# A nanobody against a DUF4192 family protein

The starting design is a nanobody (VHH) whose CDR loops and framework rest against helices and loops of a DUF4192 family protein from Streptantibioticus silvisoli. Every structure and binding verdict here comes from prediction, with nothing measured.

Target: MSPSPTTKDASAPSAEPSLNATPSPTRIDIASDLLRRENLAETIRSLPFGERTDEQHAELSNTDRANTEMLRRVLSVHGWPGVPLVGADAARAAWLIALRSDDAEFQTDALAALAEAVTAGEAEPAWWAHLYDRSCALTGVKQWFGTQFRNSADGVEVYPVDDPENLDARRAQYGLEPHEKKVAAVRQRHGGRAA

Starting design: EVQLVESGGGLVQPGGSLRLSCAASGRTDSVENMGWFRQAPGKGRELVASIDWKDGSTYYPDSVEGRFTISRDNAKRMVYLQMNSLRAEDTAVYYCAAIDVGPAGRLSFYWGQGTQVTVSS

Predicted complex (target, then binder):
Amino acid sequence: MSPSPTTKDASAPSAEPSLNATPSPTRIDIASDLLRRENLAETIRSLPFGERTDEQHAELSNTDRANTEMLRRVLSVHGWPGVPLVGADAARAAWLIALRSDDAEFQTDALAALAEAVTAGEAEPAWWAHLYDRSCALTGVKQWFGTQFRNSADGVEVYPVDDPENLDARRAQYGLEPHEKKVAAVRQRHGGRAA
Amino acid sequence: EVQLVESGGGLVQPGGSLRLSCAASGRTDSVENMGWFRQAPGKGRELVASIDWKDGSTYYPDSVEGRFTISRDNAKRMVYLQMNSLRAEDTAVYYCAAIDVGPAGRLSFYWGQGTQVTVSS
């Protein structure tokens, strides 16, 4: 007896994406700006969360918002800055900038643009899955792909997942490894930290 | 398609309580979550409380955990936020939000106009 297939609408990008192997990026200026901005945000994040002052928290927040505004301008003119426009490294930088935004409505717009890029082979389907789950976590909605975690009394736990019985089928469609492997890796990193 | 009207804000002393109400109307049958967000001057909107419309489960960020409670009355199409042990940093405009997951899996946000909460001695 076959199990009943139940899946949400194919709102997400195609599960068959690949990076486009086209020539050099056509907008090196945008690529350089994305890389510089992501590097600045990452540098501030190298400080452990518990060791940041209020001023450092504010600096990080301001940096993420400035990066959000830059990416918003790029999206409005070019759509998602995929590999043909900016190259693989800068496309990934754009994805990280979107993930770190505190603006859930912006993330929804970014998700739409990213979906088009994934369908065109210009971005990764796993990037869409992570960004979707991040927007859920930011707004208190149950996540779909199990990519988000939160702190708990017992260490770290998976942020609540909708329809957990079909989780790995969804993950496989988007190029994500089995969820239990991801959970083990996250717990190993969290549990490996000195108390 | 969803209209939200908040009420119940005001001036309160530190340690006090307020109860915010949100009346929902329009096409609410597809709403996945209802929530409360707040925005202090010069800051972005941040989640304060969320309730899953199907199973009633709730979520709170650490900053309000144990002090704030979201609840609903489906028959009256009302969502409430009980705020206890209020602090100066809770001062903000509070917005009711409805979150719909559309056919394409896209989150759509419907916002009320907001209600001011001021915590001051």

Numbering is sequential along each chain, without an antibody scheme. Binder Phe37, Leu47 and Phe109 gather around target Thr139, while binder Asn33 and Ser50 hydrogen-bond to the backbone of target Gly140. Binder Asp52 and Asp55 form salt bridges with target Lys142. Each mutant is compared with the parent sequence, the best design so far, and every swap is in the binder.

## p.Asp52Trp and p.Ile99Trp

Q: Is the nanobody a worse binder after p.Asp52Trp and p.Ile99Trp?

A: Yes, it is predicted to bind far worse, with no reliable pose. In the parent, CDR2 Asp52 pairs with target Lys142 and CDR3 Ile99 rests on target Val141. Lost charge or added bulk could each be responsible.

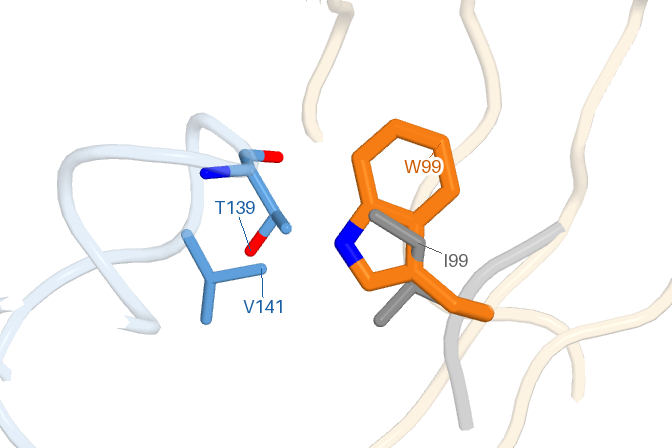
The p.Ile99Trp swap beside target Thr139 and Val141, with the old side chain gray, the new one orange and target residues blue. The close-ups each come from a single predicted structure, whose polar contacts are dashed; the text counts only contacts that most of the models share.

## p.Ile99Pro and p.Pro103Leu

Q: What is the binding outcome of p.Ile99Pro and p.Pro103Leu?

A: A large predicted reduction, and the pose becomes uncertain. Ile99 loses its place on target Val141, while Pro103 has no steady contact to lose. Adding one proline and removing another may reshape CDR3.

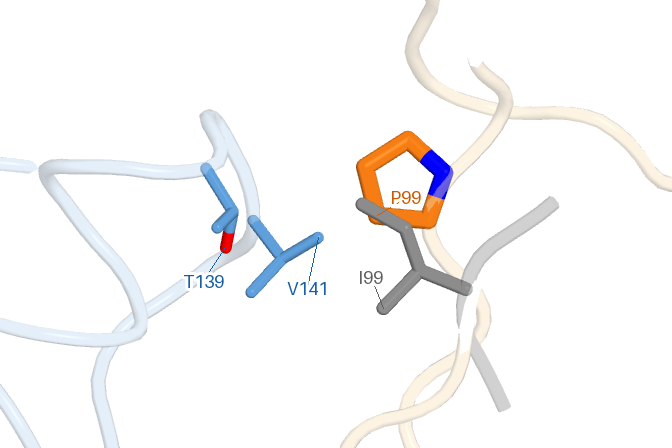
The p.Ile99Pro swap near target Thr139 and Val141.

## p.Leu107Ala

Q: Which direction does binding move with p.Leu107Ala?

A: Sharply downward in the prediction, leaving no dependable pose. CDR3 Leu107 lies against helical Ser135 of the target, and alanine's methyl group is probably too short to fill that space.

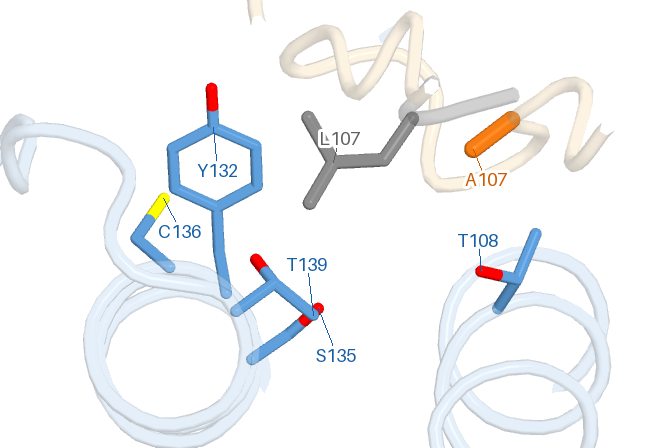
The p.Leu107Ala swap among target Thr108, Tyr132, Ser135 and Cys136.

## p.Asp52Asn and p.Ile99Leu

Q: Do p.Asp52Asn and p.Ile99Leu make a worse binder?

A: Yes, predicted binding is far worse, and the nanobody cannot be placed confidently. Asparagine removes the charge facing target Lys142, and leucine shifts the branch point against target Val141. Both swaps look mild, and either could be at fault.

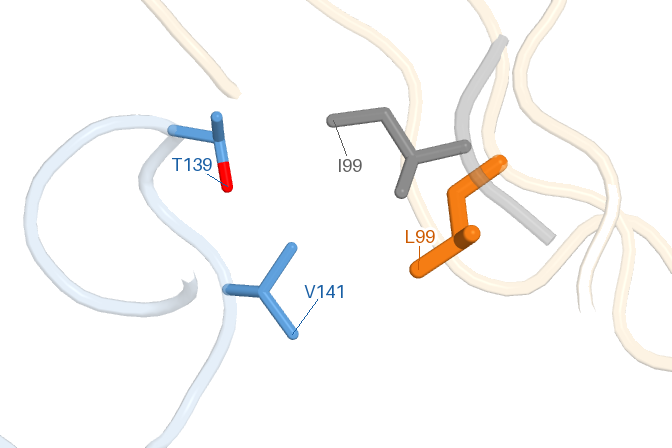
The p.Ile99Leu swap, laid onto the earlier design's pose, near target Thr139 and Val141.

## p.Ser108Thr and p.Phe109Leu

Q: What comes of p.Ser108Thr and p.Phe109Leu?

A: A predicted improvement, so this mutant becomes the parent sequence. CDR3 Leu109 keeps phenylalanine's contacts with target Ala104, Glu105 and Thr139, while binder position 108 still has no steady partner. Binder Ser50 shifts its hydrogen bond from the target's Gly140 backbone to that of Thr139. The smaller leucine may seat better, though neither swap is tested alone.

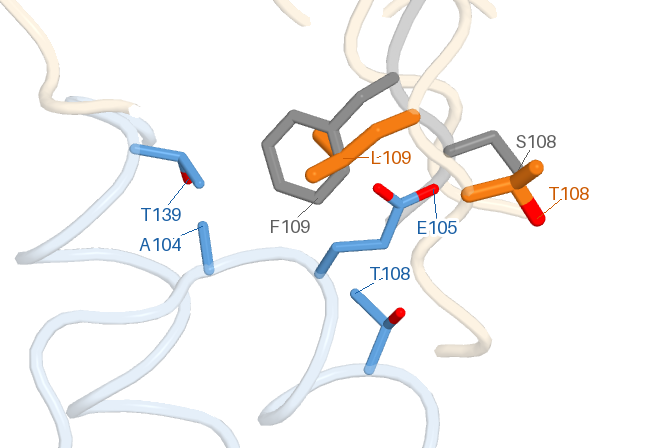
The p.Phe109Leu and p.Ser108Thr swaps near target Ala104, Glu105, Thr108 and Thr139.

## p.Leu109Tyr

Q: Which way does p.Leu109Tyr move binding?

A: Steeply downward, by prediction. Tyrosine touches the same target residues as leucine, but binder Ser50 returns to target Gly140 and binder Leu107 leaves target Thr108. With phenylalanine the Ser50 bond also goes to Gly140, so a ring here may seat the nanobody differently.

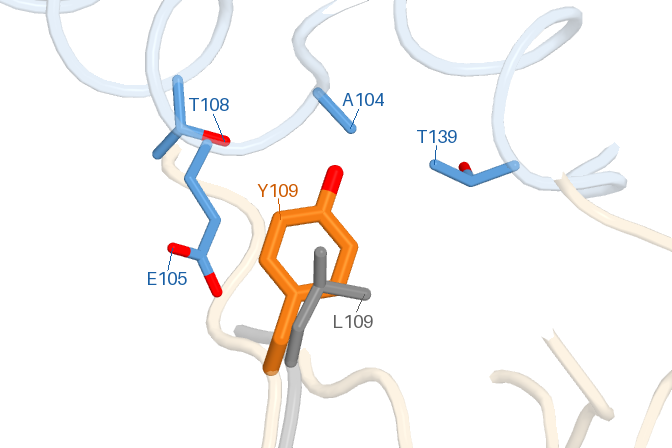
The p.Leu109Tyr swap beside target Ala104, Glu105, Thr108 and Thr139.

## p.Arg106His and p.Leu107Lys

Q: Is binding worse after p.Arg106His and p.Leu107Lys?

A: Yes, far worse as modelled, with no settled pose. In the parent's CDR3, Arg106 only grazes target Ala112, whereas Leu107 nestles against target Thr108, Tyr132 and Ser135. A charge among those uncharged residues is the likelier problem, although histidine may contribute.

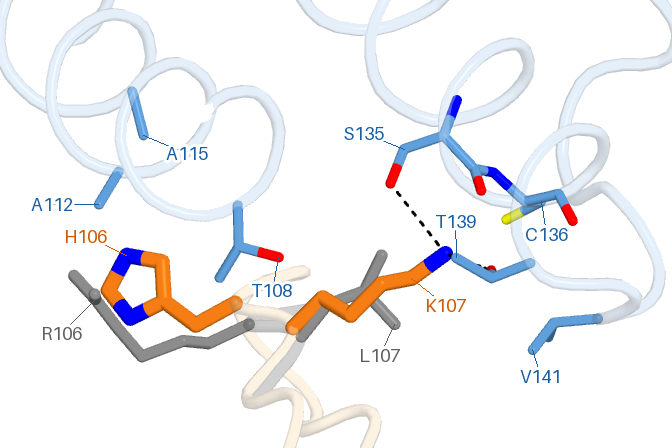
The p.Leu107Lys and p.Arg106His swaps near target Thr108, Ala112 and Ser135.

## p.Ser50Asn and p.Tyr59Arg

Q: What is the outcome of p.Ser50Asn and p.Tyr59Arg?

A: A large reduction in predicted binding, with no trustworthy pose. In CDR2, Ser50 fits against the target's Thr139–Gly140 backbone and Tyr59 leans on target Tyr159. Asparagine might crowd that backbone, or arginine might repel nearby target Arg150.

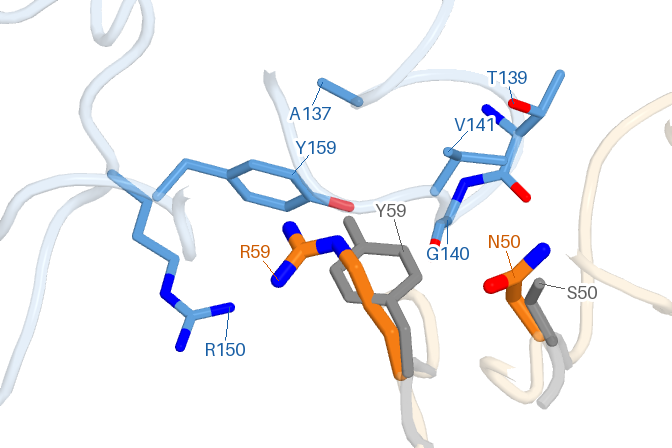
The p.Tyr59Arg and p.Ser50Asn swaps, laid onto the earlier design's pose, near target Thr139, Gly140, Arg150 and Tyr159.

## p.Gly105Leu

Q: Where does binding go with p.Gly105Leu?

A: Upward in the prediction, and this mutant is the new parent sequence. CDR3 Gly105 merely brushes target Trp128 and Tyr132, but leucine presses against both and reaches target Trp144 and Phe145. Covering this aromatic patch plausibly outweighs binder Leu107's lost contacts with target Thr108 and Ser135.

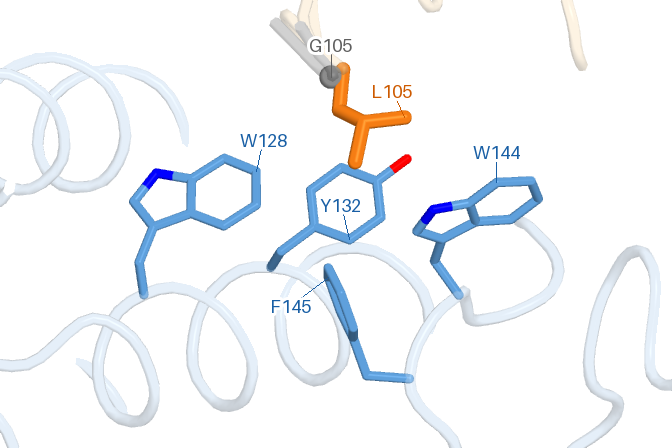
The p.Gly105Leu swap among target Trp128, Tyr132, Trp144 and Phe145.

## p.Tyr59Asn

Q: Does p.Tyr59Asn leave a worse binder?

A: No, predicted binding is about the same, and the parent stays. Tyrosine's packing on target Tyr159 gives way to glancing contacts with target Gly140, Arg150 and Tyr159. The ring appears dispensable.

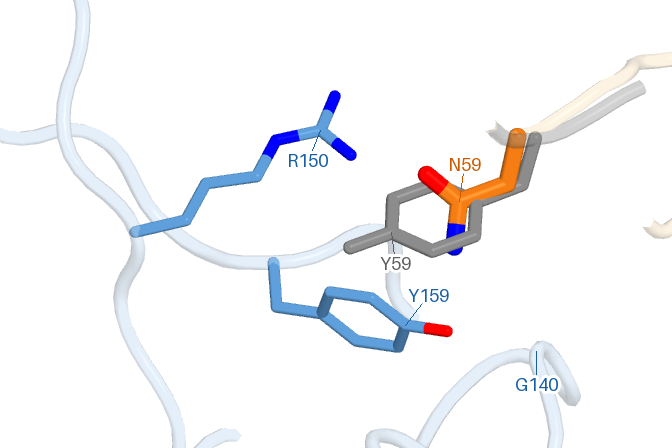
The p.Tyr59Asn swap near target Gly140, Arg150 and Tyr159.

## p.Tyr59Leu

Q: What does p.Tyr59Leu do to binding?

A: No meaningful shift is predicted, so the parent stays. Leucine keeps target Tyr159 and adds target Gly140 and Pro160, while binder Leu109 loses target Glu105. Extra packing here brings no evident net benefit.

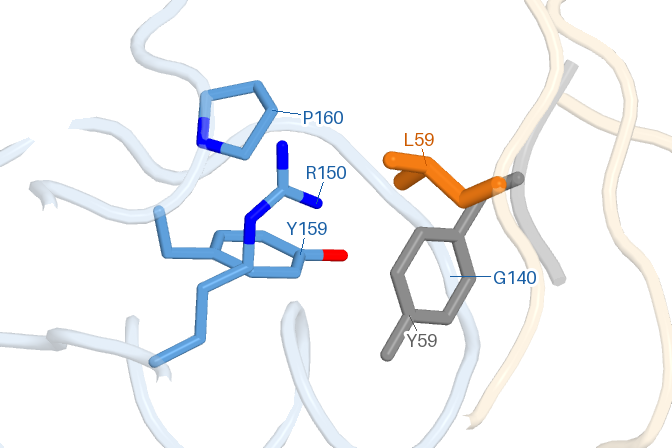
The p.Tyr59Leu swap beside target Gly140, Tyr159 and Pro160.

## p.Val101Ile and p.Leu107Met

Q: Which direction does binding take with p.Val101Ile and p.Leu107Met?

A: Upward, as computed, and both CDR3 swaps enter the parent sequence. Leu107 rests on target Tyr132, whereas methionine reaches target Thr108, Ser135 and Cys136. Ile101, like valine, skims target Tyr132, and now also Val141. Methionine's flexible length may fit better between the helices, but the credit belongs to the pair.

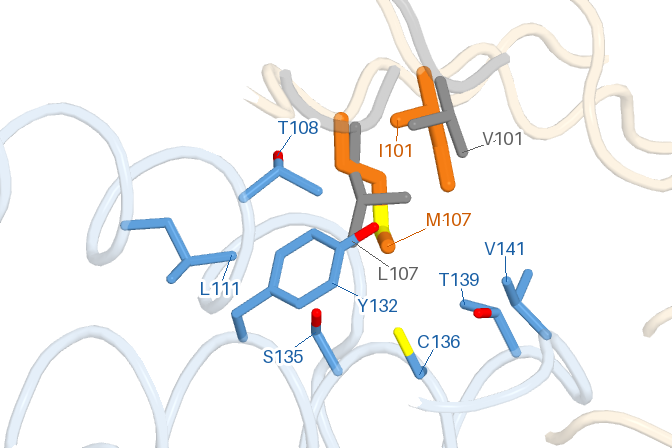
The p.Leu107Met and p.Val101Ile swaps near target Thr108, Tyr132, Ser135, Cys136 and Val141.

## p.Glu32His and p.Ala104Ser

Q: Is the nanobody worse off with p.Glu32His and p.Ala104Ser?

A: No, it is expected to bind about the same, and the parent stays. In CDR1, histidine removes a negative charge near target Asp162 but makes little contact. CDR3 position 104 only brushes target Trp128, before and after. Relieving the apparent repulsion gains nothing clear in this pairing.

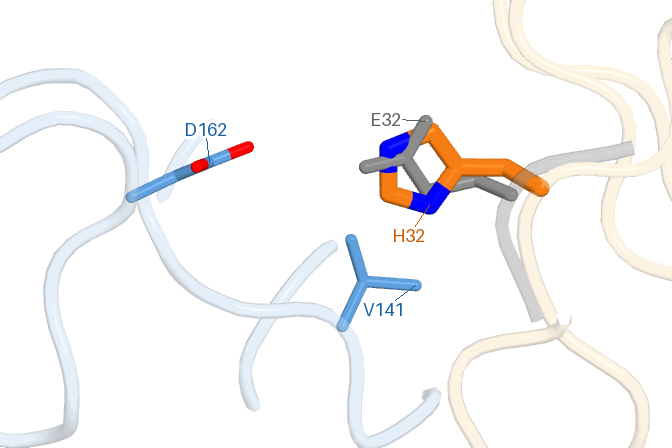
The p.Glu32His swap near target Val141 and Asp162.

## p.Ile101Leu and p.Met107Leu

Q: What results from p.Ile101Leu and p.Met107Leu?

A: A predicted reduction. Binder position 107 gives up target Thr108, Ser135 and Cys136 for Tyr132, and binder position 101 loses its light touch on target Val141. Binder Leu109 also leaves target Ala104 and Thr108. This fits a preference for methionine, though position 101 again changes alongside it.

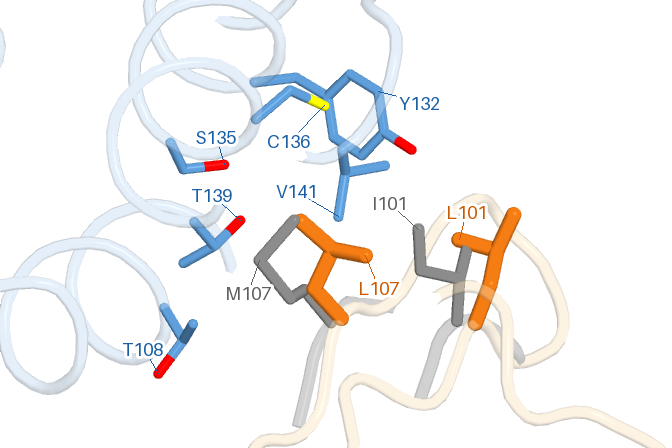
The p.Met107Leu and p.Ile101Leu swaps near target Thr108, Tyr132, Ser135, Cys136 and Val141.

## p.Tyr59Glu and p.Leu105Glu

Q: Which way does binding move with p.Tyr59Glu and p.Leu105Glu?

A: Nowhere; the prediction stays flat, and the parent is kept. Binder Glu59 retains target Gly140 and Tyr159 and gains a salt bridge with target Arg150. Binder Glu105 holds target Trp128 and Tyr132 but loses leucine's contacts with Lys8, Trp144 and Phe145. A gain may offset a loss, or both may be small.

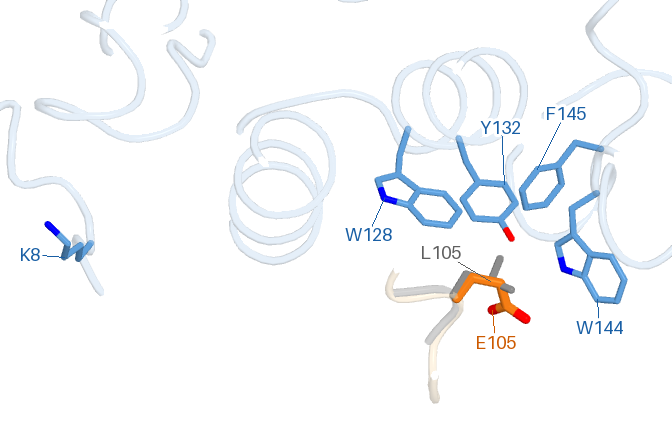
The p.Leu105Glu swap among target Lys8, Trp128, Tyr132, Trp144 and Phe145.

## What this target wants

The best design carries p.Val101Ile, p.Gly105Leu, p.Leu107Met, p.Ser108Thr and p.Phe109Leu, all in CDR3. It has a confidently modelled interface and is predicted to bind far better than the start.

Final design: EVQLVESGGGLVQPGGSLRLSCAASGRTDSVENMGWFRQAPGKGRELVASIDWKDGSTYYPDSVEGRFTISRDNAKRMVYLQMNSLRAEDTAVYYCAAIDIGPALRMTLYWGQGTQVTVSS

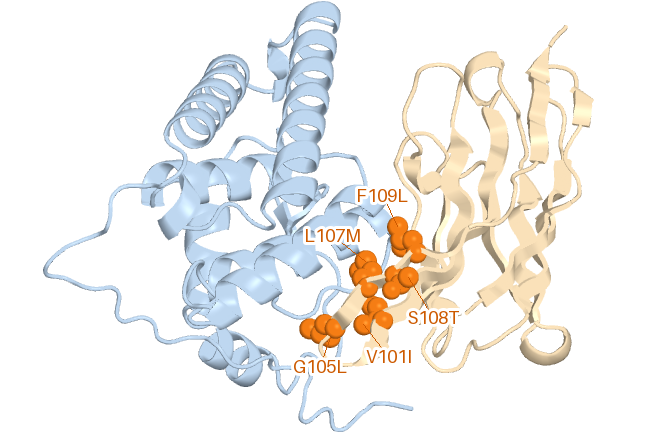
The final complex, with the target pale blue, the binder pale orange and side chains that differ from the start as orange spheres.

The predictions favor nonpolar, non-aromatic CDR3 side chains: Leu105 on the target's aromatic patch, Met107 against target Ser135 and Cys136, and Leu109 against target Ala104, Glu105 and Thr108. Around the target's Thr139–Lys142 stretch, they favor keeping binder Ile99 for packing, Asn33 and Ser50 for backbone hydrogen bonds, and Asp55 for the salt bridge. Binder Asp52 also seems worth keeping, although its own salt bridge is absent from the final model. Binder position 59 tolerates several side chains.

They disfavor alanine at binder position 107 and tyrosine at 109. Lysine at 107, arginine at 59 and replacements at 50, 52 or 99 also fare badly, but are tested only in pairs, so their individual costs remain uncertain.